The target was a VOC domain-containing protein, possibly a single domain of it.

Target sequence: MIKGFGGIFWRTRNLEAIKKWYSDVLQVEIEDWNGTVIKPQAGNETIFSFFSENDSYFPTEQQVMLNFQVYNLDETIKHLEQIGVPLAKKKESSEFGQFIWIEDPEGRLIELWEK

Starting nanobody (VHH), numbered sequentially along the chain: QVQLQESGGGLVQAGGSLRLSCAASGSISSINYMGWYRQAPGKEREFVAGITRGGRTFYADSVKGRFTISRDNAKNTVYLQMNSLKPEDTAVYYCAVDVNFHFPAPRPLTDDYVYWGQGTQVTVSS

Modelled complex:
């Protein structure tokens, strides 16, 4: 029935600011229709998962946390430093890879993951 | 609460095999991830292998091809078949279950959702 994810759509209070921030962070052009097409690359899987309402893995008032898989987390960290985006939490490592978190201008926690 | 009982450890010569078992009891309907960790003297506890209820497996690079994790959901038991054992595999092996597992979220070893067995000694002689 389901072929895969078709899109993620968010509301924003400041469209031009949020477009610039995500364009800088993701290193993509946000097009004139206010979005971009992210094509899955070899080895990329998208995870659809649920956390309990009271689970504090990400802020309990936040309904969705996006996880972007990156090729090289150390290079991503350097890029974020260059554009002035601080880490929201310390880097974590596990059997599933390495992780960092950043916060967008409207308070959304975003997870970045190298497998 | 979940209780874990490991068995199957012992002394074996290099090149040999052992099979560890870990039986879970208690609130077992919430167990969606079971795994094995090990700790050698003077070293930190390290991941060895894990398996989800659905059979998805994960292995540390140091054991791939030599160790196989499996699970009997009817018995709520996880197994670790250890082949081609090396002296470097000498450690206390701990069974763990995670009742709040979310792939790929990182799991701190002190997380309240992770339950540990008491460990079983594996010693590999040269």
């Amino acid at each position: 029935m389901i072929k895969g994810f078709g899109g993620i759509f968010w509301r924003t209070r400041n469209l031009e600011a949020i477009k610039k921030w995500y364009s800088d962070v993701l290193q993509v052009e946000i097009e004139d229709w206010n979005g971009t097409v992210i094509k899955p690359q070899a080895g990329n899987e998208t995870i659809f998962s649920f956390f309990s309402e009271n689970d504090s893995y990400f802020p309990t008032e936040q309904q969705v946390m996006l996880n972007f898989q990156v090729y090289n987390l150390d290079e991503t960290i350097k890029h974020l430093e260059q554009i002035g985006v601080p880490l929201a939490k310390k880097k974590e490592s596990s059997e599933f890879g390495q992780f960092i978190w950043i916060e967008d201008p409207e308070g959304r926690l975003i997870e970045l993951w190298e497998k | 609460q979940v209780q874990l009982q490991e068995s199957g450890g012992g002394l074996v010569q290099a090149g040999g095999s052992l099979r560890l078992s870990c039986a879970a009891s208690g609130s077992i309907s919430s167990i969606n991830y079971m795994g094995w960790y090990r700790q050698a003297p003077g070293k930190e506890r390290e991941f060895v292998a894990g398996i989800t209820r659905g059979g998805r497996t994960f292995y540390a690079d140091s054991v791939k091809g030599r160790f196989t994790i499996s699970r009997d959901n009817a018995k709520n038991t996880v197994y670790l078949q250890m082949n081609s054992l090396k002296p470097e595999d000498t450690a206390v092996y701990y069974c763990a279950v995670d009742v709040n597992f979310h792939f790929p979220a990182p799991r701190p070893l002190t997380d309240d959702y992770v339950y540990w067995g008491q460990g079983t000694q594996v010693t590999v002689s040269s």

All structures and binding outcomes described here were computed, and none was measured.

## Mutant 1: H102D, F103M, A105M

With H102D, F103M and A105M made in CDR3, the nanobody was predicted to bind far worse than the starting design, which stayed the baseline. Its His102 had hydrogen-bonded to the backbone of target Phe50 and packed against Phe51. Binder Phe103 had rested on the target's Ile47, Phe96 and Trp113, and binder Ala105 on target Tyr57. The mutant could not be placed reliably, but removing two rings and adding a charge plausibly suited this aromatic surface poorly.

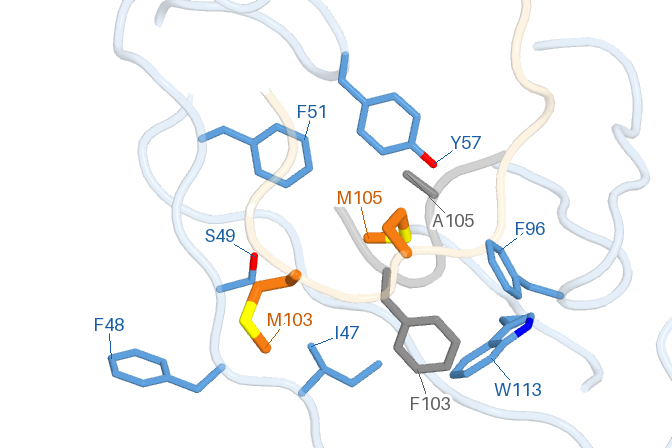
A105M and F103M are overlaid on the earlier pose near target Ile47, Tyr57, Phe96 and Trp113, with old side chains gray, new ones orange and target residues blue. Here and below, any dashes link polar atoms that lie close in one sampled model; the text counts only contacts that most of the models share.

## Mutant 2: H102W, P106L

The model said that H102W and P106L greatly weakened the interface, and both were discarded. Binder Pro106 had nestled among the target's Tyr57, Glu92, Phe99 and Trp101. No dependable pose emerged. Leucine may have loosened the loop, or tryptophan may have been too large for the histidine's place beside target Phe50.

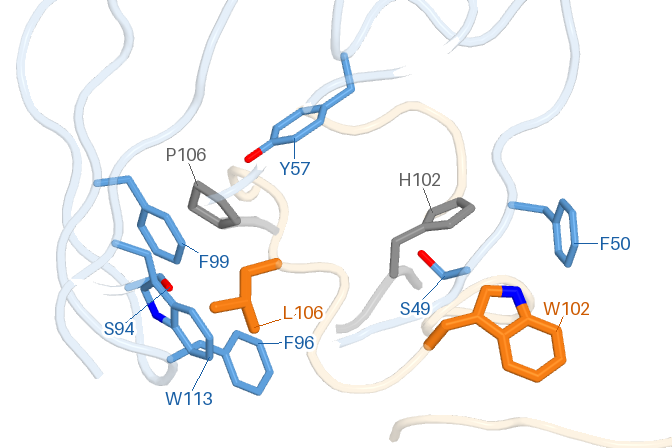
P106L and H102W are shown with target Phe50, Tyr57 and Phe99.

## Mutant 3: V99T, F103Y, Y113D

After V99T, F103Y and Y113D, the binder showed a predicted gain in affinity, and this mutant became the baseline. Its Tyr103 kept the ring contacts with target Ile47, Phe96 and Trp113 while adding a hydrogen bond to target Glu45. Tyrosine can serve well where a hydrophobic patch borders a carboxylate. Binder positions 99 and 113, also in CDR3, made no lasting contact before or after. The new bond was therefore the most visible explanation, although it was not tested alone.

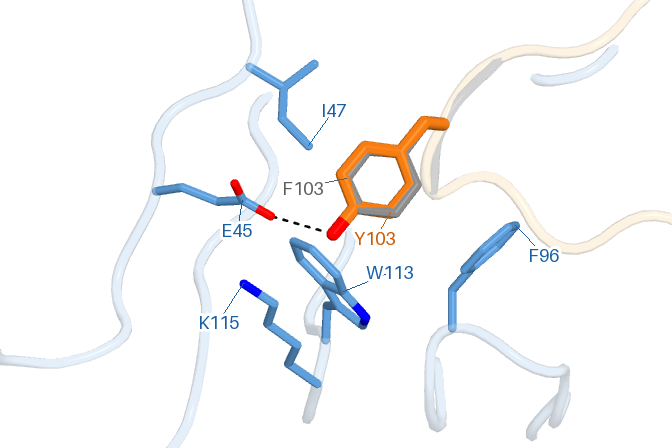
F103Y is shown with target Glu45, Ile47, Phe96 and Trp113.

## Mutant 4: F58R, N100S, A105P

When F58R, N100S and A105P were introduced, predicted binding fell far below the baseline, and none was kept. The binder's Phe58, in CDR2, had packed against target Phe96, and its Asn100 had hydrogen-bonded to target Asp55. The new pose was uncertain. Arginine replaced a hydrophobic ring with a charge, serine may have been too short to reach the aspartate, and proline could have strained the loop beside target Tyr57.

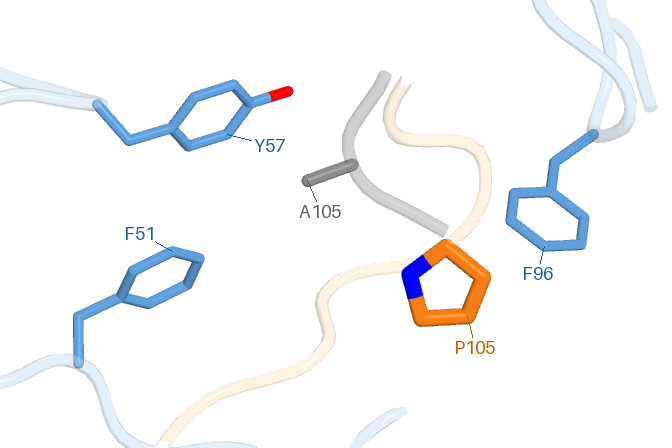
A105P is overlaid on the earlier pose near target Phe51, Tyr57 and Phe96.

## Mutant 5: P106F, V114I

According to the model, P106F and V114I strengthened the interface, and both were carried forward. Binder Phe106 retained proline's contacts with target Glu92, Phe99 and Trp101 and also reached Ser93 and Ser94. Packing against target Tyr57 gave way to a hydrogen bond from the binder's backbone. Unlike proline, phenylalanine has a backbone NH to donate, and its ring covers more surface, so either feature could have helped. Binder position 114, in CDR3, had no stable contact as valine or isoleucine.

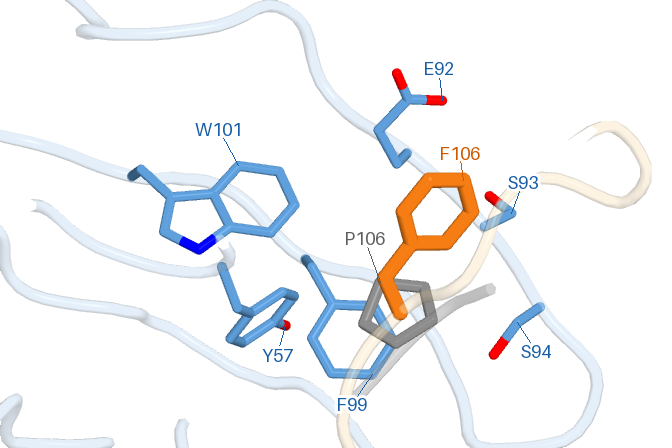
P106F is shown with target Tyr57, Glu92, Ser93, Ser94, Phe99 and Trp101.

## Mutant 6: H102F, A105I

Following H102F and A105I, the binder showed a large loss in computed affinity and had no trustworthy pose, so the baseline stood. Phenylalanine preserved a ring at binder position 102 but lacked the nitrogens with which histidine could bond to the backbone of target Phe50. The branched isoleucine may also have crowded target Tyr57, where alanine had presented only a methyl group.

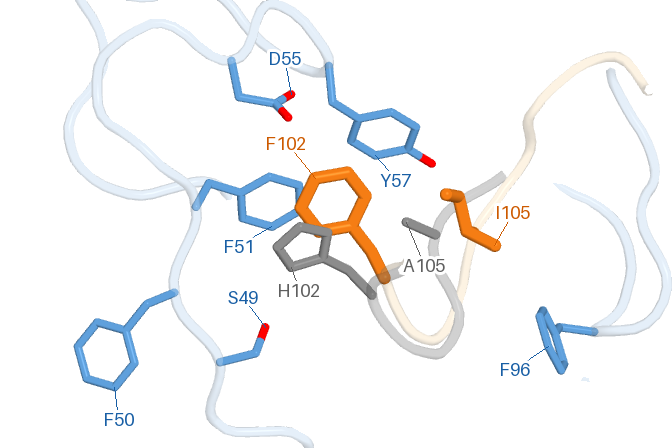
H102F and A105I are shown with target Phe50, Phe51 and Tyr57.

## Mutant 7: R56M, F58L

With R56M and F58L made in CDR2, the nanobody was expected to bind worse, and the pair was dropped. Binder Arg56 had formed a salt bridge with target Glu45, whereas the neutral methionine found no steady partner. Binder Leu58 still touched target Phe96 and added Glu95. That extra contact apparently did not make up for losing the charge pair, the aromatic ring, or both.

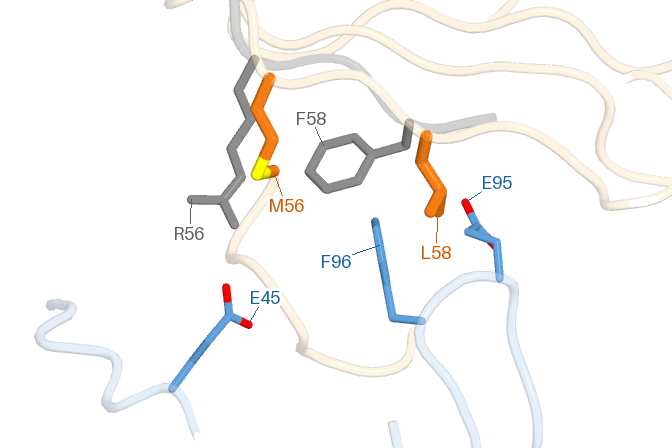
F58L and R56M are shown with target Glu45, Glu95 and Phe96.

## Mutant 8: Y103W, P104Y

The model indicated that Y103W and P104Y severely weakened the interface, leaving the baseline unchanged. Binder Pro104 had fitted against the hydrophobic cluster of target Phe96, Phe99 and Trp113, next to the binder's Tyr103. No convincing pose was found. Two enlarged neighbors may have overfilled this space, and the mutations also removed both proline's rigidity and the hydroxyl that had reached target Glu45.

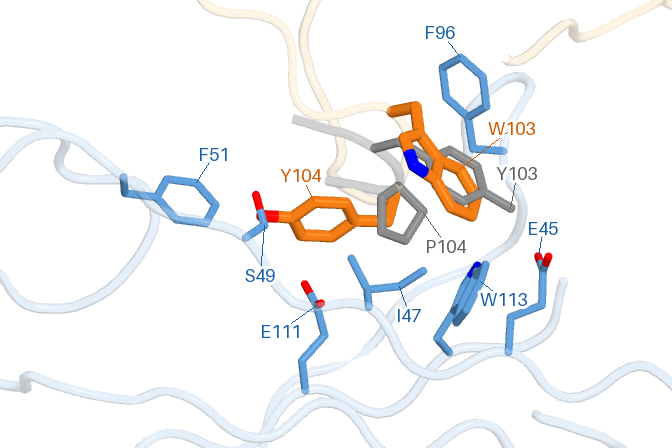
P104Y and Y103W are shown with target Glu45, Ile47, Phe96 and Trp113.

## Mutant 9: H102L, F106S

After H102L and F106S, predicted affinity dropped far below the baseline, and neither was retained. Binder Leu102 still packed against target Phe51 but lost the hydrogen bond to Phe50. Binder Ser106 kept its backbone bond to target Tyr57, yet its packing shrank to Phe99 alone. Elsewhere, binder Ala105 gained contact with target Phe51, and binder Arg107 formed a salt bridge with target Asp55 and lay against Tyr57. These additions seemed a poor exchange for the histidine's bond and the phenylalanine's broad coverage.

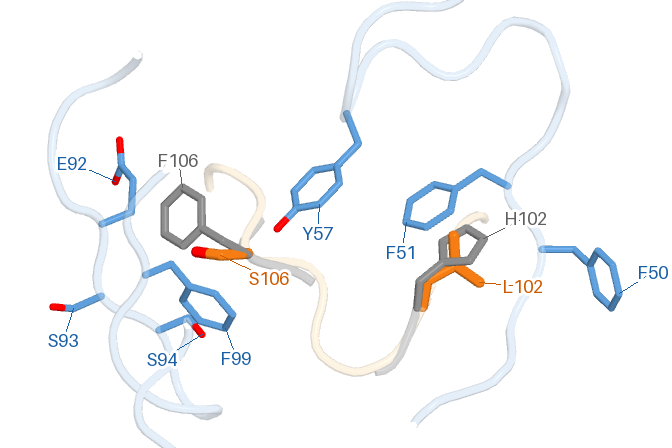
F106S and H102L are shown with target Phe50, Phe51, Tyr57 and Phe99.

## Mutant 10: H102Y, Y103L, F106P

Once H102Y, Y103L and F106P were made, the binder was predicted to bind far worse, and the mutant was set aside without a reliable pose. Each mutated residue had supplied both packing and a hydrogen bond, to target Phe50, Glu45 and Tyr57 respectively. Leucine had no hydroxyl, proline had no backbone NH, and tyrosine placed its polar group farther out than histidine did. All three bonds may thus have been lost together.

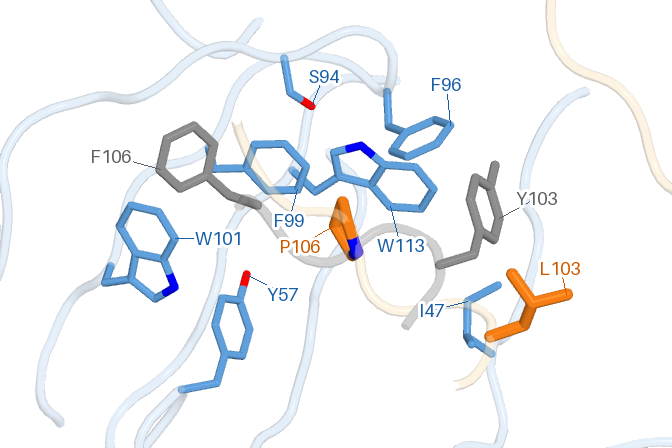
F106P and Y103L are overlaid on the earlier pose near target Ile47, Tyr57, Phe96 and Phe99.

## Mutant 11: I31S, F58W

In the model, I31S and F58W strengthened the interface, and the pair joined the baseline. Binder Trp58 packed against target Phe96 just as phenylalanine had, while position 31 in CDR1 made no persistent contact with either side chain. The larger indole may have covered the target's ring more fully, but the unchanged contacts did not explain the gain or show which mutation produced it.

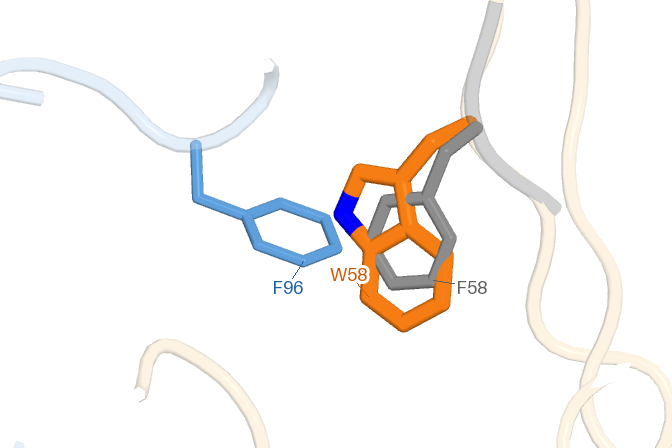
F58W is shown with target Phe96.

## Mutant 12: Y33I, R56L, A105G

After Y33I, R56L and A105G, the binder showed a large predicted loss in affinity, so the baseline was kept. Binder Ile33 in CDR1 lost tyrosine's contact with target Phe96, and binder Leu56 lost the salt bridge to target Glu45. Binder Gly105 traded packing on target Tyr57 for a backbone hydrogen bond to Ser94.

Unmutated binder residues suffered too: His102 lost its bond to target Phe50, Pro104 its contact with Phe96, and Phe106 its contact with Trp101. This suggested that CDR3 had shifted, perhaps because glycine made it more flexible.

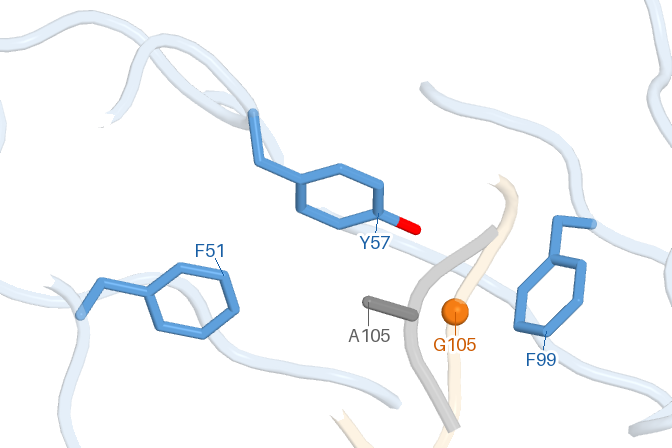
A105G is shown with target Phe51, Tyr57 and Phe99.

## Mutant 13: N100A, F101M

With N100A and F101M in place, computed binding was far worse, and both were rejected. The mutant had no well-defined pose. Alanine could not reproduce the hydrogen bond from binder Asn100 to target Asp55, and flexible methionine was probably a poor substitute for the flat ring that binder Phe101 had set against target Phe96.

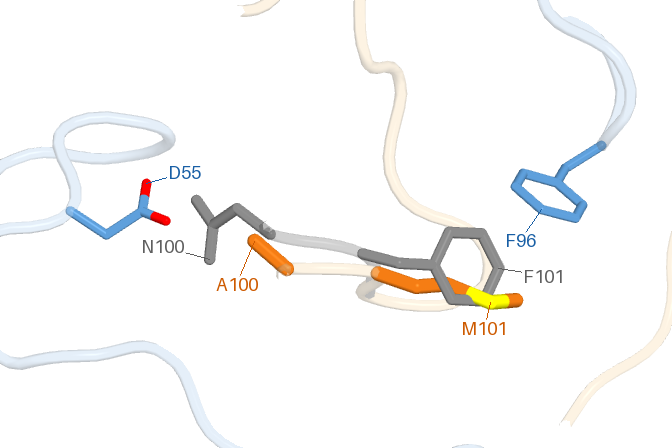
F101M and N100A are shown with target Asp55 and Phe96.

## Mutant 14: Y103F, P104K, F106I

The model said that Y103F, P104K and F106I weakened the interface sharply, and the baseline remained. No pose was credible enough to read contacts from. Lysine at binder position 104 was a likely liability, since it put a charge where proline had met target Phe96, Phe99 and Trp113. However, the mutant also lacked the hydroxyl that bonded to target Glu45 and the ring that extended to target Ser93 and Ser94.

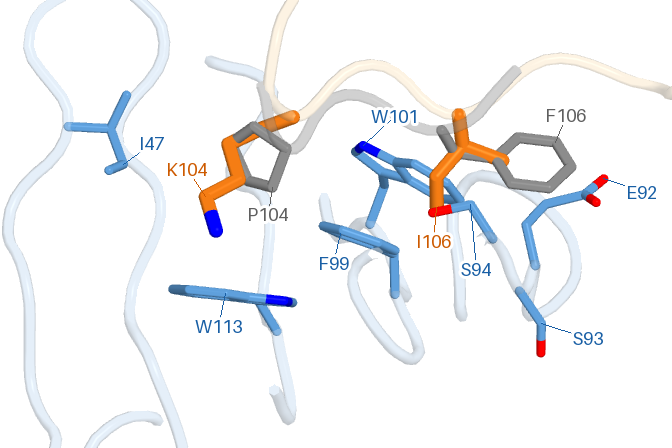
F106I and P104K are shown with target Glu92, Phe99, Trp101 and Trp113.

## Mutant 15: Y103K, P104M

Following Y103K and P104M, predicted affinity was far lower and the pose was unresolved, so neither was adopted. Lysine might in principle have paired with target Glu45, but it offered no ring for target Ile47, Phe96 and Trp113. Methionine kept binder position 104 hydrophobic without proline's compact shape or backbone constraint. Two flexible side chains probably fitted this site less well than two rigid ones.

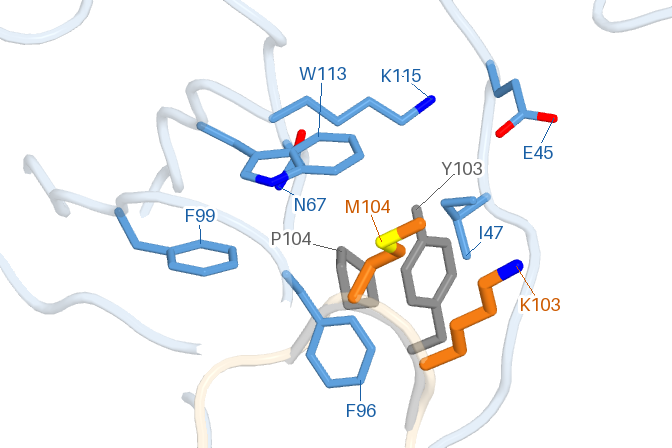
P104M and Y103K are shown with target Glu45, Ile47, Phe96, Phe99 and Trp113.

## Mutant 16: Y103F, F106P

When Y103F and F106P restored the starting residues, the nanobody was predicted to bind worse, and the baseline held. Binder Phe103 kept its packing but lost the hydrogen bond to target Glu45. Binder Pro106 returned to its original contacts, giving up target Ser93, Ser94 and the backbone bond to Tyr57. Because the accompanying mutations from mutants 3 and 5 were still present, this showed that Tyr103 and Phe106 contributed as a pair, without separating their shares.

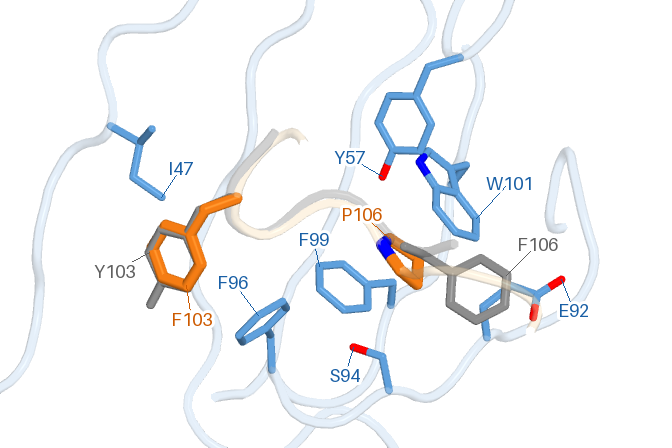
F106P and Y103F are shown with target Ile47, Tyr57, Glu92, Phe96, Phe99 and Trp101.

## What the predictions favored

The best design was mutant 11, which carried I31S, F58W, V99T, F103Y, P106F, Y113D and V114I. It had a confidently modelled interface and was predicted to bind far better than the starting nanobody.

Final sequence: QVQLQESGGGLVQAGGSLRLSCAASGSISSSNYMGWYRQAPGKEREFVAGITRGGRTWYADSVKGRFTISRDNAKNTVYLQMNSLKPEDTAVYYCAVDTNFHYPAFRPLTDDDIYWGQGTQVTVSS

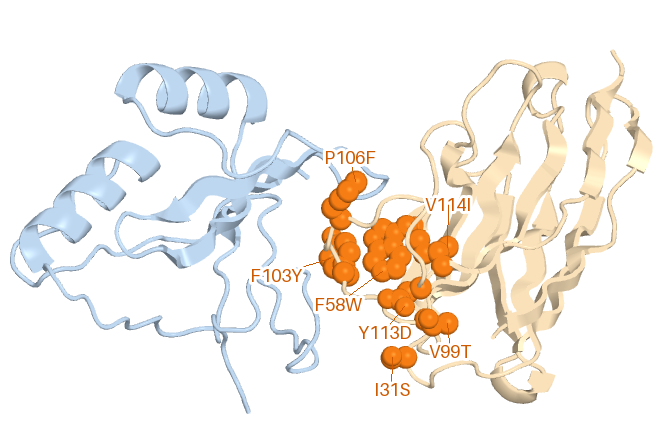
The final complex is shown with the target pale blue, the binder pale orange and the side chains that differ from the start as orange spheres.

The predictions favored a binder that surrounded target Phe96 with rings, supplied by Tyr33, Trp58, Phe101, Tyr103 and Pro104, while framework Phe47 rested against target Glu95. Binder positions 100 to 106 carried most of the interface. The preferred residues included tyrosine at 103 to combine packing with a hydrogen bond, compact proline at 104, small alanine at 105, and phenylalanine at 106 to span the target's Glu92 to Ser94 loop, Phe99 and Trp101.

The favored polar partners were binder Arg56 and Tyr103 for target Glu45, binder Asn100 for target Asp55, and binder His102 for the backbone of target Phe50.

Every mutant that replaced the binder's Arg56, Asn100, His102, Pro104 or Ala105 was predicted to bind worse, although none of these was changed alone. Overall, the predictions argued against removing hydrogen-bonding groups, putting charges against the aromatic cluster, or altering the compact residues at 104 and 105. They favored modestly extending the ring contacts while keeping the polar ones intact.